The target is an HTH cro/C1-type domain-containing protein from Actinomycetota.

Target sequence: MPKAIIRKPSESTMKRDVKNMRAVLAERLYDLRSANEFSQAFLAELAGVDRKTINRIENGHFSPALDTIVRLSVALGIAPSDLLKK

Starting antibody Fv, with VH and VL each numbered sequentially: VH: EVQLQQSGAELVKPGASVKISCKASGYTFTDHAINWVKQSRGKSLEWIGYIDPDDGSTNYNQRFKGKATLTVDKSSSTAYIQLNSLTSEDSAVYYCARHRRPSSKIMAYWGQGTSVTVSS VL: DIVMTQTTSSLSASLGDRVTISCRASQDIFYILNWYQQKPDGTVKLLLYYVSNLHSGVPSRFSGSGSGTDYSLTISNLEPEDIATYYCQQLSIDPWTFGGGTKLEIK

The two are predicted to dock like this:
Amino acid sequence: MPKAIIRKPSESTMKRDVKNMRAVLAERLYDLRSANEFSQAFLAELAGVDRKTINRIENGHFSPALDTIVRLSVALGIAPSDLLKK
Amino acid sequence: EVQLQQSGAELVKPGASVKISCKASGYTFTDHAINWVKQSRGKSLEWIGYIDPDDGSTNYNQRFKGKATLTVDKSSSTAYIQLNSLTSEDSAVYYCARHRRPSSKIMAYWGQGTSVTVSS
Amino acid sequence: DIVMTQTTSSLSASLGDRVTISCRASQDIFYILNWYQQKPDGTVKLLLYYVSNLHSGVPSRFSGSGSGTDYSLTISNLEPEDIATYYCQQLSIDPWTFGGGTKLEIK
């Protein structure tokens, strides 16, 4: 191909990819929190976020704002990219 | 230690049915879904479906609807797959596999496999 | 259905080698790809989930990479216990499908 093929993604493709990224984040947050031996409540306190938010993220049901990603990464002592690392 | 112990090999005639068991131990049975996977001789793995032992809900690969029925017995911590109207194409090894976490779809813990041979 | 293609069905390598096993999806699977090891006795184990995350107890000589439709598993410093067949699997689109497998032999 002489250049990249650019196609408008379908709404169903966009929803699927969002769901898939929620699954990636869920596994990463759980593993990183567990490796530090933090409860959801303790991580929430460190990051200054609601404990329900951490639970929703780890269950794959929530797309956090960028601010939340940064707060969690600081609390866990990692780069924000490590939460989204595949 | 998470363990999935499957029932023994089956030799069955065409047209019959077979029921394979997968007994779970080392965790709370109702917290994790159980998948079933087929491997025909010399071929890749095929996902059949999963069952959530908490409420009995199932999700089947459409290619196996009508062929496979997934059930659980909570009291014995055992998952089952029943295969109906057997043909030689159903000859395979069948695996059960548990998800990594309750909210995960990642198949982390596998049974040893059960060989089913369909011959006349 | 998403077709997962492992174009190399069999691979021969020497102890201590680095090998790479390729897996291609028929459409974008957005990093939702796992790798499994099946030993000759039929035992199946999860190696990597979501491209590059090592499952508990998996040696660090196993690594994964890729994006979009193209993914790979790399095994560095091959050891005798690495004799197995390796399968990729996508979990992005139901039904969840596996590659055809790559059998690794140590020569």

All structures and outcomes described here are a model's predictions, and none has been checked by experiment.

The first mutant combines VH R100N with VL Y31Q, and the modelled interface deteriorates sharply relative to the starting design. Originally, VH R100 in CDR-H3 forms salt bridges with target E27 and D31, while VL Y31 in CDR-L1 rests against target K86. The mutant cannot be placed reliably on the target. A short, neutral asparagine probably serves the acidic pair poorly, although the loss of the tyrosine may also matter.

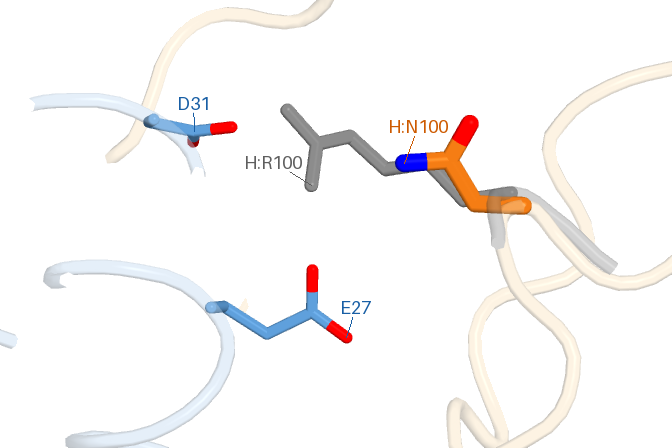
VH R100N overlaid on the starting pose near target E27 and D31, with the old side chain in gray, the new one in orange and target residues in blue. Throughout, dashed lines are the polar contacts of just the one model drawn; the text follows the consensus of the predictions, so the two can differ.

With VL S52D and VL I93Q, again made in the starting design, the modelled interface improves. In CDR-L2, the serine's hydrogen bond to the backbone of target K86 gives way to a marginal contact. In CDR-L3, the glutamine only grazes target R16, against which the isoleucine packs, but VL Q27 gains a hydrogen bond to that arginine. Acidic and polar groups may suit these basic neighbours, though the direct contacts do not explain the gain. This mutant becomes the best design so far.

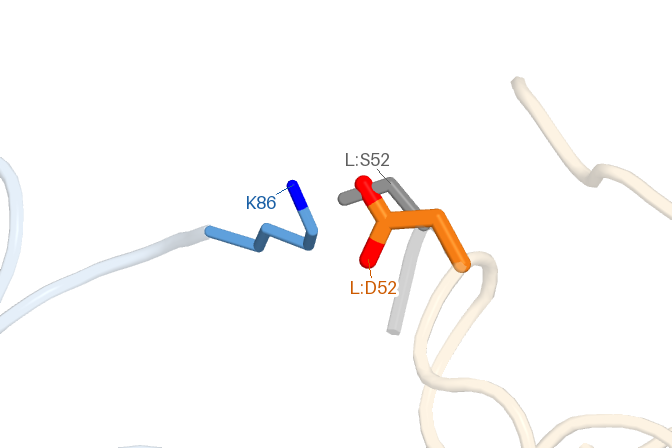
VL S52D beside target K86.

VH S103N with VL Y31F leaves the modelled interface essentially unchanged. The asparagine in CDR-H3 still lies against target N59 but lacks the serine's hydrogen bond to it. VH R101 gains packing against target E27 and a hydrogen bond to the backbone of target A26, which may compensate. Neither ring at VL position 31 touches the target consistently here. The mutations are not kept.

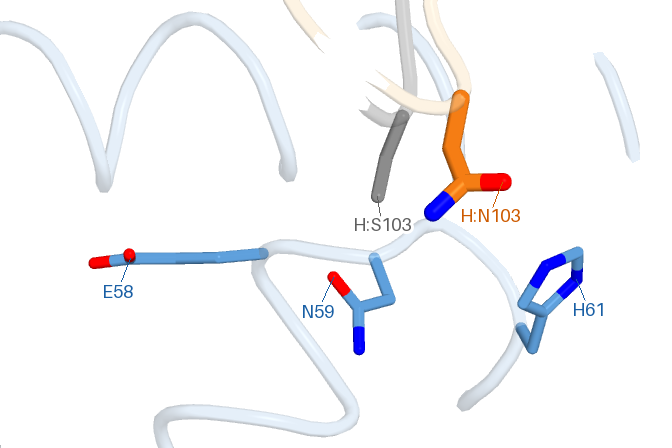
VH S103N with target E58, N59 and H61.

A mutant carrying VH R101H and VH I106V, both in CDR-H3, is much less likely to bind, by the model. In the best design so far, VH R101 forms a salt bridge with target E27, lies against target Y30 and donates a hydrogen bond to the backbone of target E58. VH I106 also contacts target E27. No dependable arrangement emerges for the mutant, plausibly because histidine lacks arginine's reach and steady charge, and valine offers less packing surface.

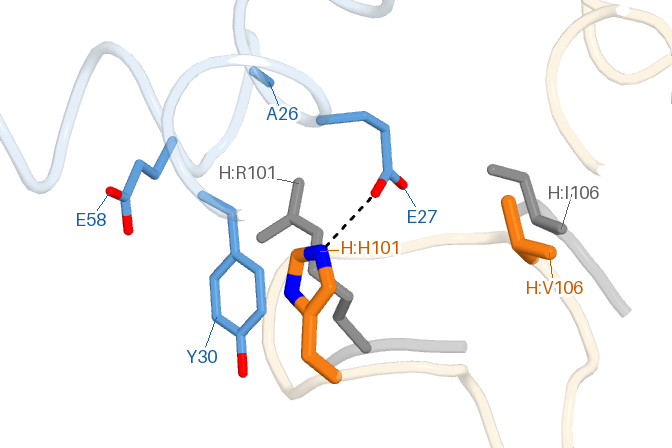
VH R101H and VH I106V among target A26, E27, Y30 and E58.

Pairing VH R101K with VL D28Y makes the modelled interface deteriorate severely. The complex is too uncertain for new contacts to be assigned. Lysine retains the charge but lacks the flat, branched guanidinium group that may help arginine engage target E27, Y30 and E58 together. VL D28 in CDR-L1 only skims target R16, yet a bulky tyrosine there could also be disruptive.

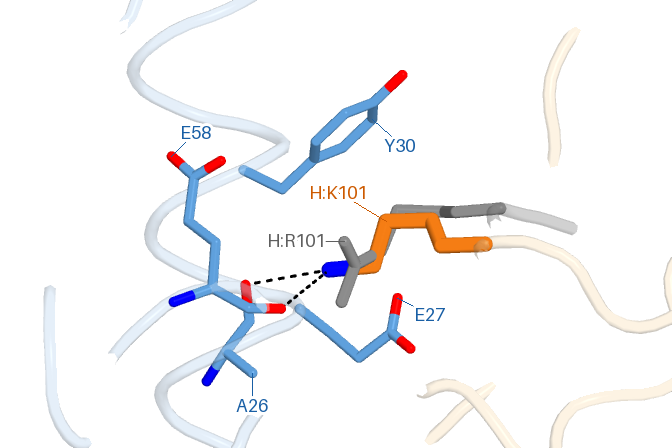
VH R101K near target A26, E27, Y30 and E58.

VH R100K and VL N53A give a design that is less likely to bind, by the model. The lysine preserves the salt bridges to target E27 and D31. In CDR-L2, alanine keeps the asparagine's faint contact with target K86 but not that with target R28. Elsewhere, VH R101 gains packing against target E27, and VL Q27 loses its hydrogen bond to target R16. That loss may contribute, as may the different geometry of lysine.

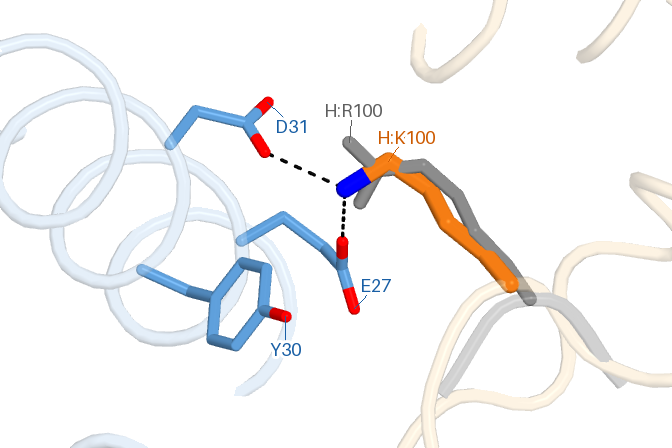
VH R100K with target E27, Y30 and D31.

When VH S104G accompanies VL F30L, the modelled interface deteriorates greatly. Beforehand, VH S104 in CDR-H3 hydrogen-bonds to target E27, and VL F30 in CDR-L1 covers a helical patch formed by target D17, N20 and M21. The mutant has no well-defined placement. Glycine removes the hydroxyl and may loosen the loop, while leucine lacks the broad face of the ring; either could be responsible.

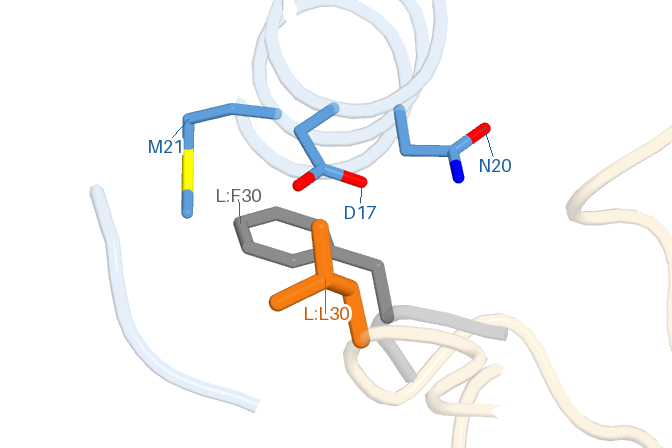
VL F30L beside target D17, N20 and M21.

The mutant with VL V51I and VL L91S is much more likely to bind, by the model. Neither valine nor isoleucine at VL position 51, in CDR-L2, makes a lasting target contact. In CDR-L3, the serine just reaches target N20, whereas the leucine has no consistent partner. The main changes appear in CDR-H3: VH R100 and VH R101 both gain packing against target E27, and VH S103 moves its hydrogen bond from target N59 to the backbone of target E58. The effect is probably indirect, through the seating of the loops, and cannot be assigned to either mutation alone. Both join VL S52D and VL I93Q in the best design so far.

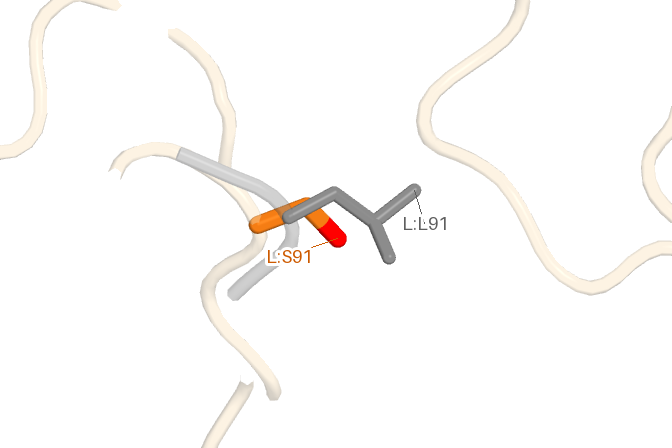
VL L91S, with no target residue near enough to be shown.

On this new background, VH K105R with VL F30D causes the modelled interface to deteriorate steeply. VH K105, in CDR-H3, normally hydrogen-bonds to target N20 and leans on target A23; the mutant's contacts cannot be resolved. Aspartate at VL position 30 would remove the ring from target M21 and bring a negative charge near target D17, a likely penalty. The larger arginine may add to it.

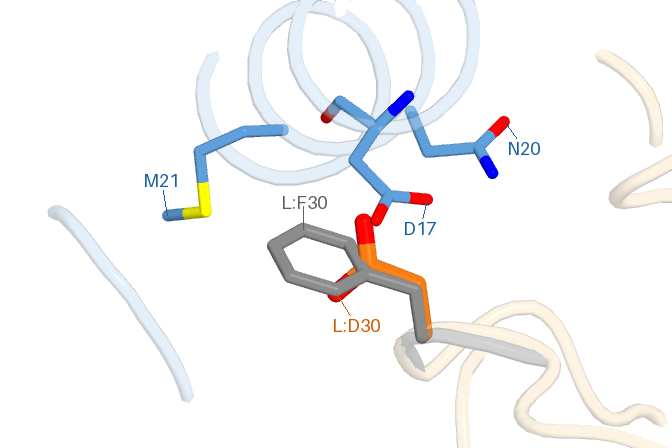
VL F30D overlaid on the pose of the best design so far, near target D17, N20 and M21.

VL F30I together with VL S91T makes binding less likely, by the model. Isoleucine keeps the phenylalanine's contact with target M21 but not those with target D17 and N20, while threonine, like serine, only brushes target N20. VL D52 gains packing against target K86, and VH K105 loses its packing against target A23. Reduced coverage of the target helix is a reasonable explanation.

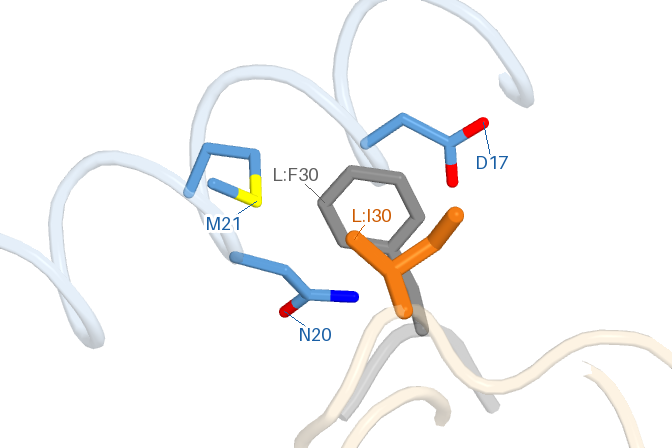
VL F30I with target D17, N20 and M21.

With VL F30Y and VL Y50I, the modelled interface deteriorates strongly. The new tyrosine contacts target D17 and N20 but misses target M21. In CDR-L2, VL Y50 spans target A23, V24 and E27, whereas isoleucine no longer reaches the alanine. VH R100 and VH R101 also lose their packing against target E27, and the VH S103 hydrogen bond returns to target N59. The original rings may therefore both cover nonpolar surface and help to position CDR-H3.

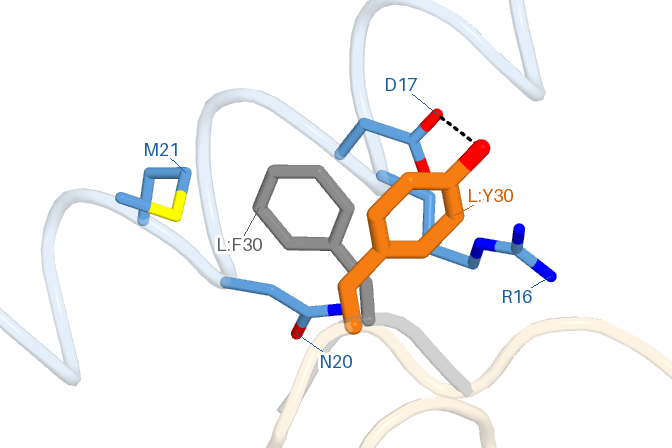
VL F30Y near target R16, D17, N20 and M21.

The CDR-L1 mutations VL Y31V and VL I32A yield a design that the model finds less likely to bind. In the best design so far, VL Y31 lies against target M21 and V24, and VL I32 against target N20. Valine retains only target V24, and alanine scarcely reaches target N20. New hydrogen bonds, including VL N53 to target R28 and VL S92 to target R16, apparently do not make up for the reduced packing here and around target E27.

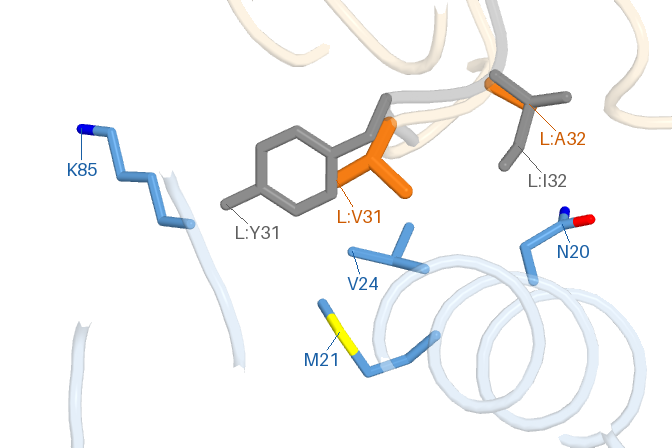
VL Y31V and VL I32A with target N20, M21, V24 and K85.

Introducing VH R100K and VH R101N together makes the modelled interface deteriorate. Lysine again pairs with target E27 and D31. Asparagine hydrogen-bonds to both acids and still rests against target E27 and Y30, but the arginine's salt bridge and its bond to the backbone of target E58 are gone. VL Q27 also releases target R16, and VL Y50 releases target A23. Charge and reach at VH position 101 seem to be worth more than the replacement bonds, although that mutation is not isolated.

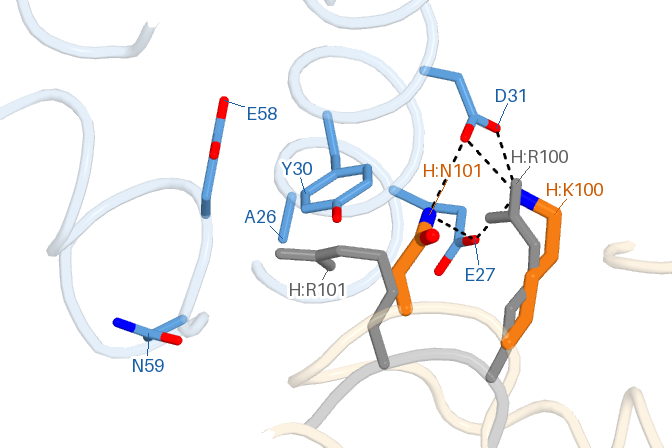
VH R100K and VH R101N among target A26, E27, Y30, D31, E58 and N59.

VH S103N combined with VH K105E is less likely to bind, by the model. Asparagine stays against target N59 but lacks the serine's bond to the backbone of target E58. Glutamate exchanges the lysine's contacts with target N20 and A23 for a salt bridge to target K19. Meanwhile, VH R100, VH R101 and VL Y49 all lose packing against target E27. Because VH S103N appears in an earlier neutral mutant, the charge reversal is the likelier cause, though the background and partner mutation differ.

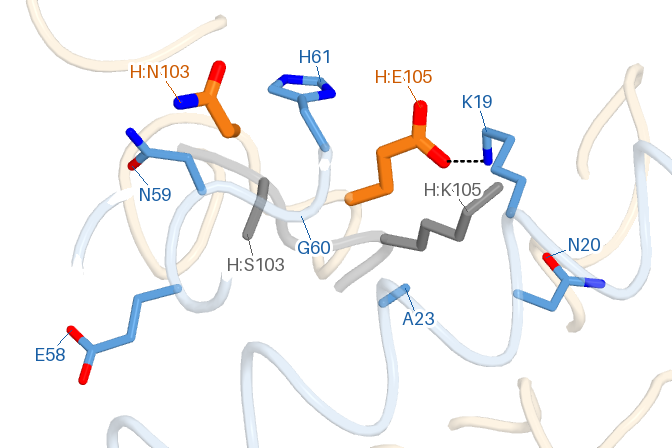
VH S103N and VH K105E near target K19, N20, A23, E58 and N59.

For VL F30H with VL S92Y, the modelled interface deteriorates by a wide margin. Histidine keeps only a glancing contact with target D17, leaving the rest of the phenylalanine's patch. VL S92, in CDR-L3, hydrogen-bonds to target N20 through both backbone and side chain; tyrosine instead lies against target R16 and bonds to target D17. VH R101 also loses its salt bridge to target E27, suggesting that the disturbance spreads across the interface.

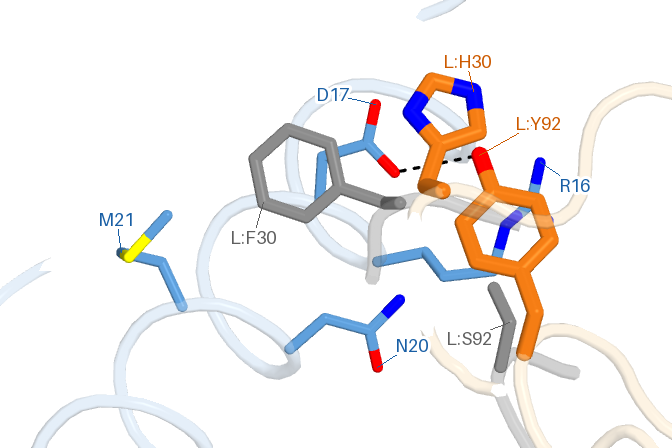
VL F30H and VL S92Y with target R16, D17, N20 and M21.

A mutant bearing VL I32V and VL S92L is far less likely to bind, by the model. Both original residues engage target N20, the isoleucine by packing and the serine by hydrogen bonding. The new contacts are uncertain, but valine is shorter and leucine has no hydroxyl, so the target's amide is probably left less well supported.

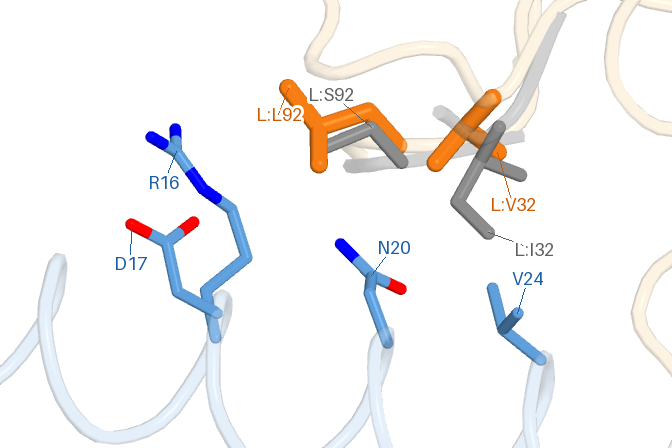
VL I32V and VL S92L near target R16, D17, N20 and V24.

With VH I106W and VL F30W, the modelled interface deteriorates drastically. The isoleucine sits against target E27 and the phenylalanine against target D17, N20 and M21, but the mutant finds no convincing orientation. One or both sites may lack room for an indole ring.

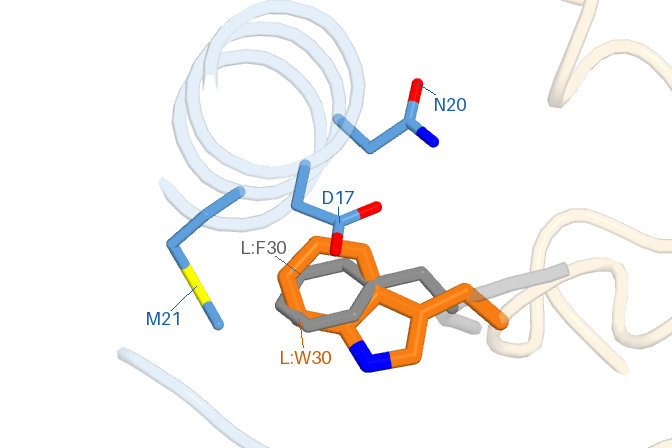
VL F30W beside target D17, N20 and M21.

VL I32Y and VL Y49R make binding much less likely, by the model. VL Y49, a framework residue, lies against target E27 and hydrogen-bonds to target D31, while VL I32 contacts target N20. No trustworthy complex is obtained for the mutant. Arginine could complement the acids, but it removes a ring and may crowd VH R100, which already pairs with them. The new tyrosine may also be too large beside target N20.

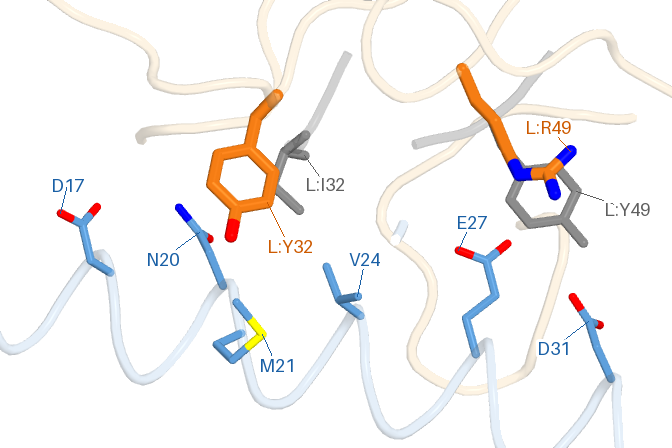
VL I32Y and VL Y49R with target D17, N20, M21, V24, E27 and D31.

The best design overall carries VL V51I, VL S52D, VL L91S and VL I93Q, with VH unchanged. By the model, it is much more likely to bind than the starting design, and its interface is predicted with moderate confidence.

Final design: VH: EVQLQQSGAELVKPGASVKISCKASGYTFTDHAINWVKQSRGKSLEWIGYIDPDDGSTNYNQRFKGKATLTVDKSSSTAYIQLNSLTSEDSAVYYCARHRRPSSKIMAYWGQGTSVTVSS VL: DIVMTQTTSSLSASLGDRVTISCRASQDIFYILNWYQQKPDGTVKLLLYYIDNLHSGVPSRFSGSGSGTDYSLTISNLEPEDIATYYCQQSSQDPWTFGGGTKLEIK

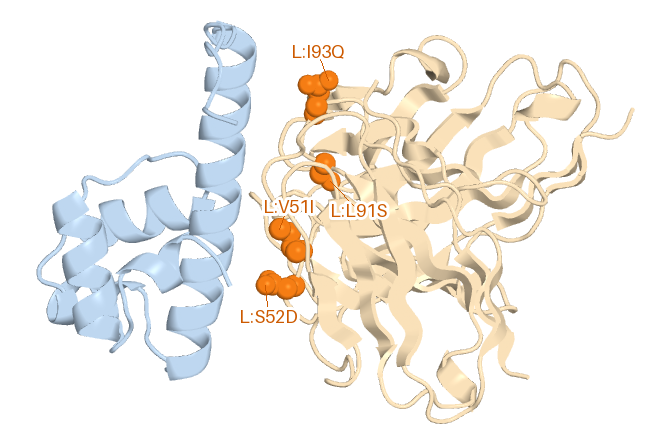
The whole final complex, with the target in pale blue, the binder in pale orange and the side chains that differ from the start as orange spheres.

Against this target, the predictions favor long, positively charged side chains at the acidic pair, target E27 and D31. Arginines at VH positions 100 and 101 fill this role, supported by the hydroxyl of VH S104, the aliphatic VH I106 and the rings of VL Y49 and VL Y50. The small, polar VH S103 extends the interface to target E58 and N59.

Along the helical surface from target R16 to V24, they favor close packing by VL F30, VL Y31 and VL I32. Polar partners complete this surface: VL S92 and VH K105 bond to target N20, and in the final design VL Q27 and VL Q93 bond to target R16. The predicted gains come from paired mutations at the margins, VL S52D with VL I93Q and VL V51I with VL L91S, which leave the central residues intact.

The predictions disfavor shortening the VH arginines, reversing the charge of VH K105, trimming the packing side chains and adding bulk at VL S92. Every replacement tried for VL F30, whether aliphatic, acidic or aromatic, accompanies a poorer modelled interface. Since all mutations come in pairs, these preferences for single positions remain inferences.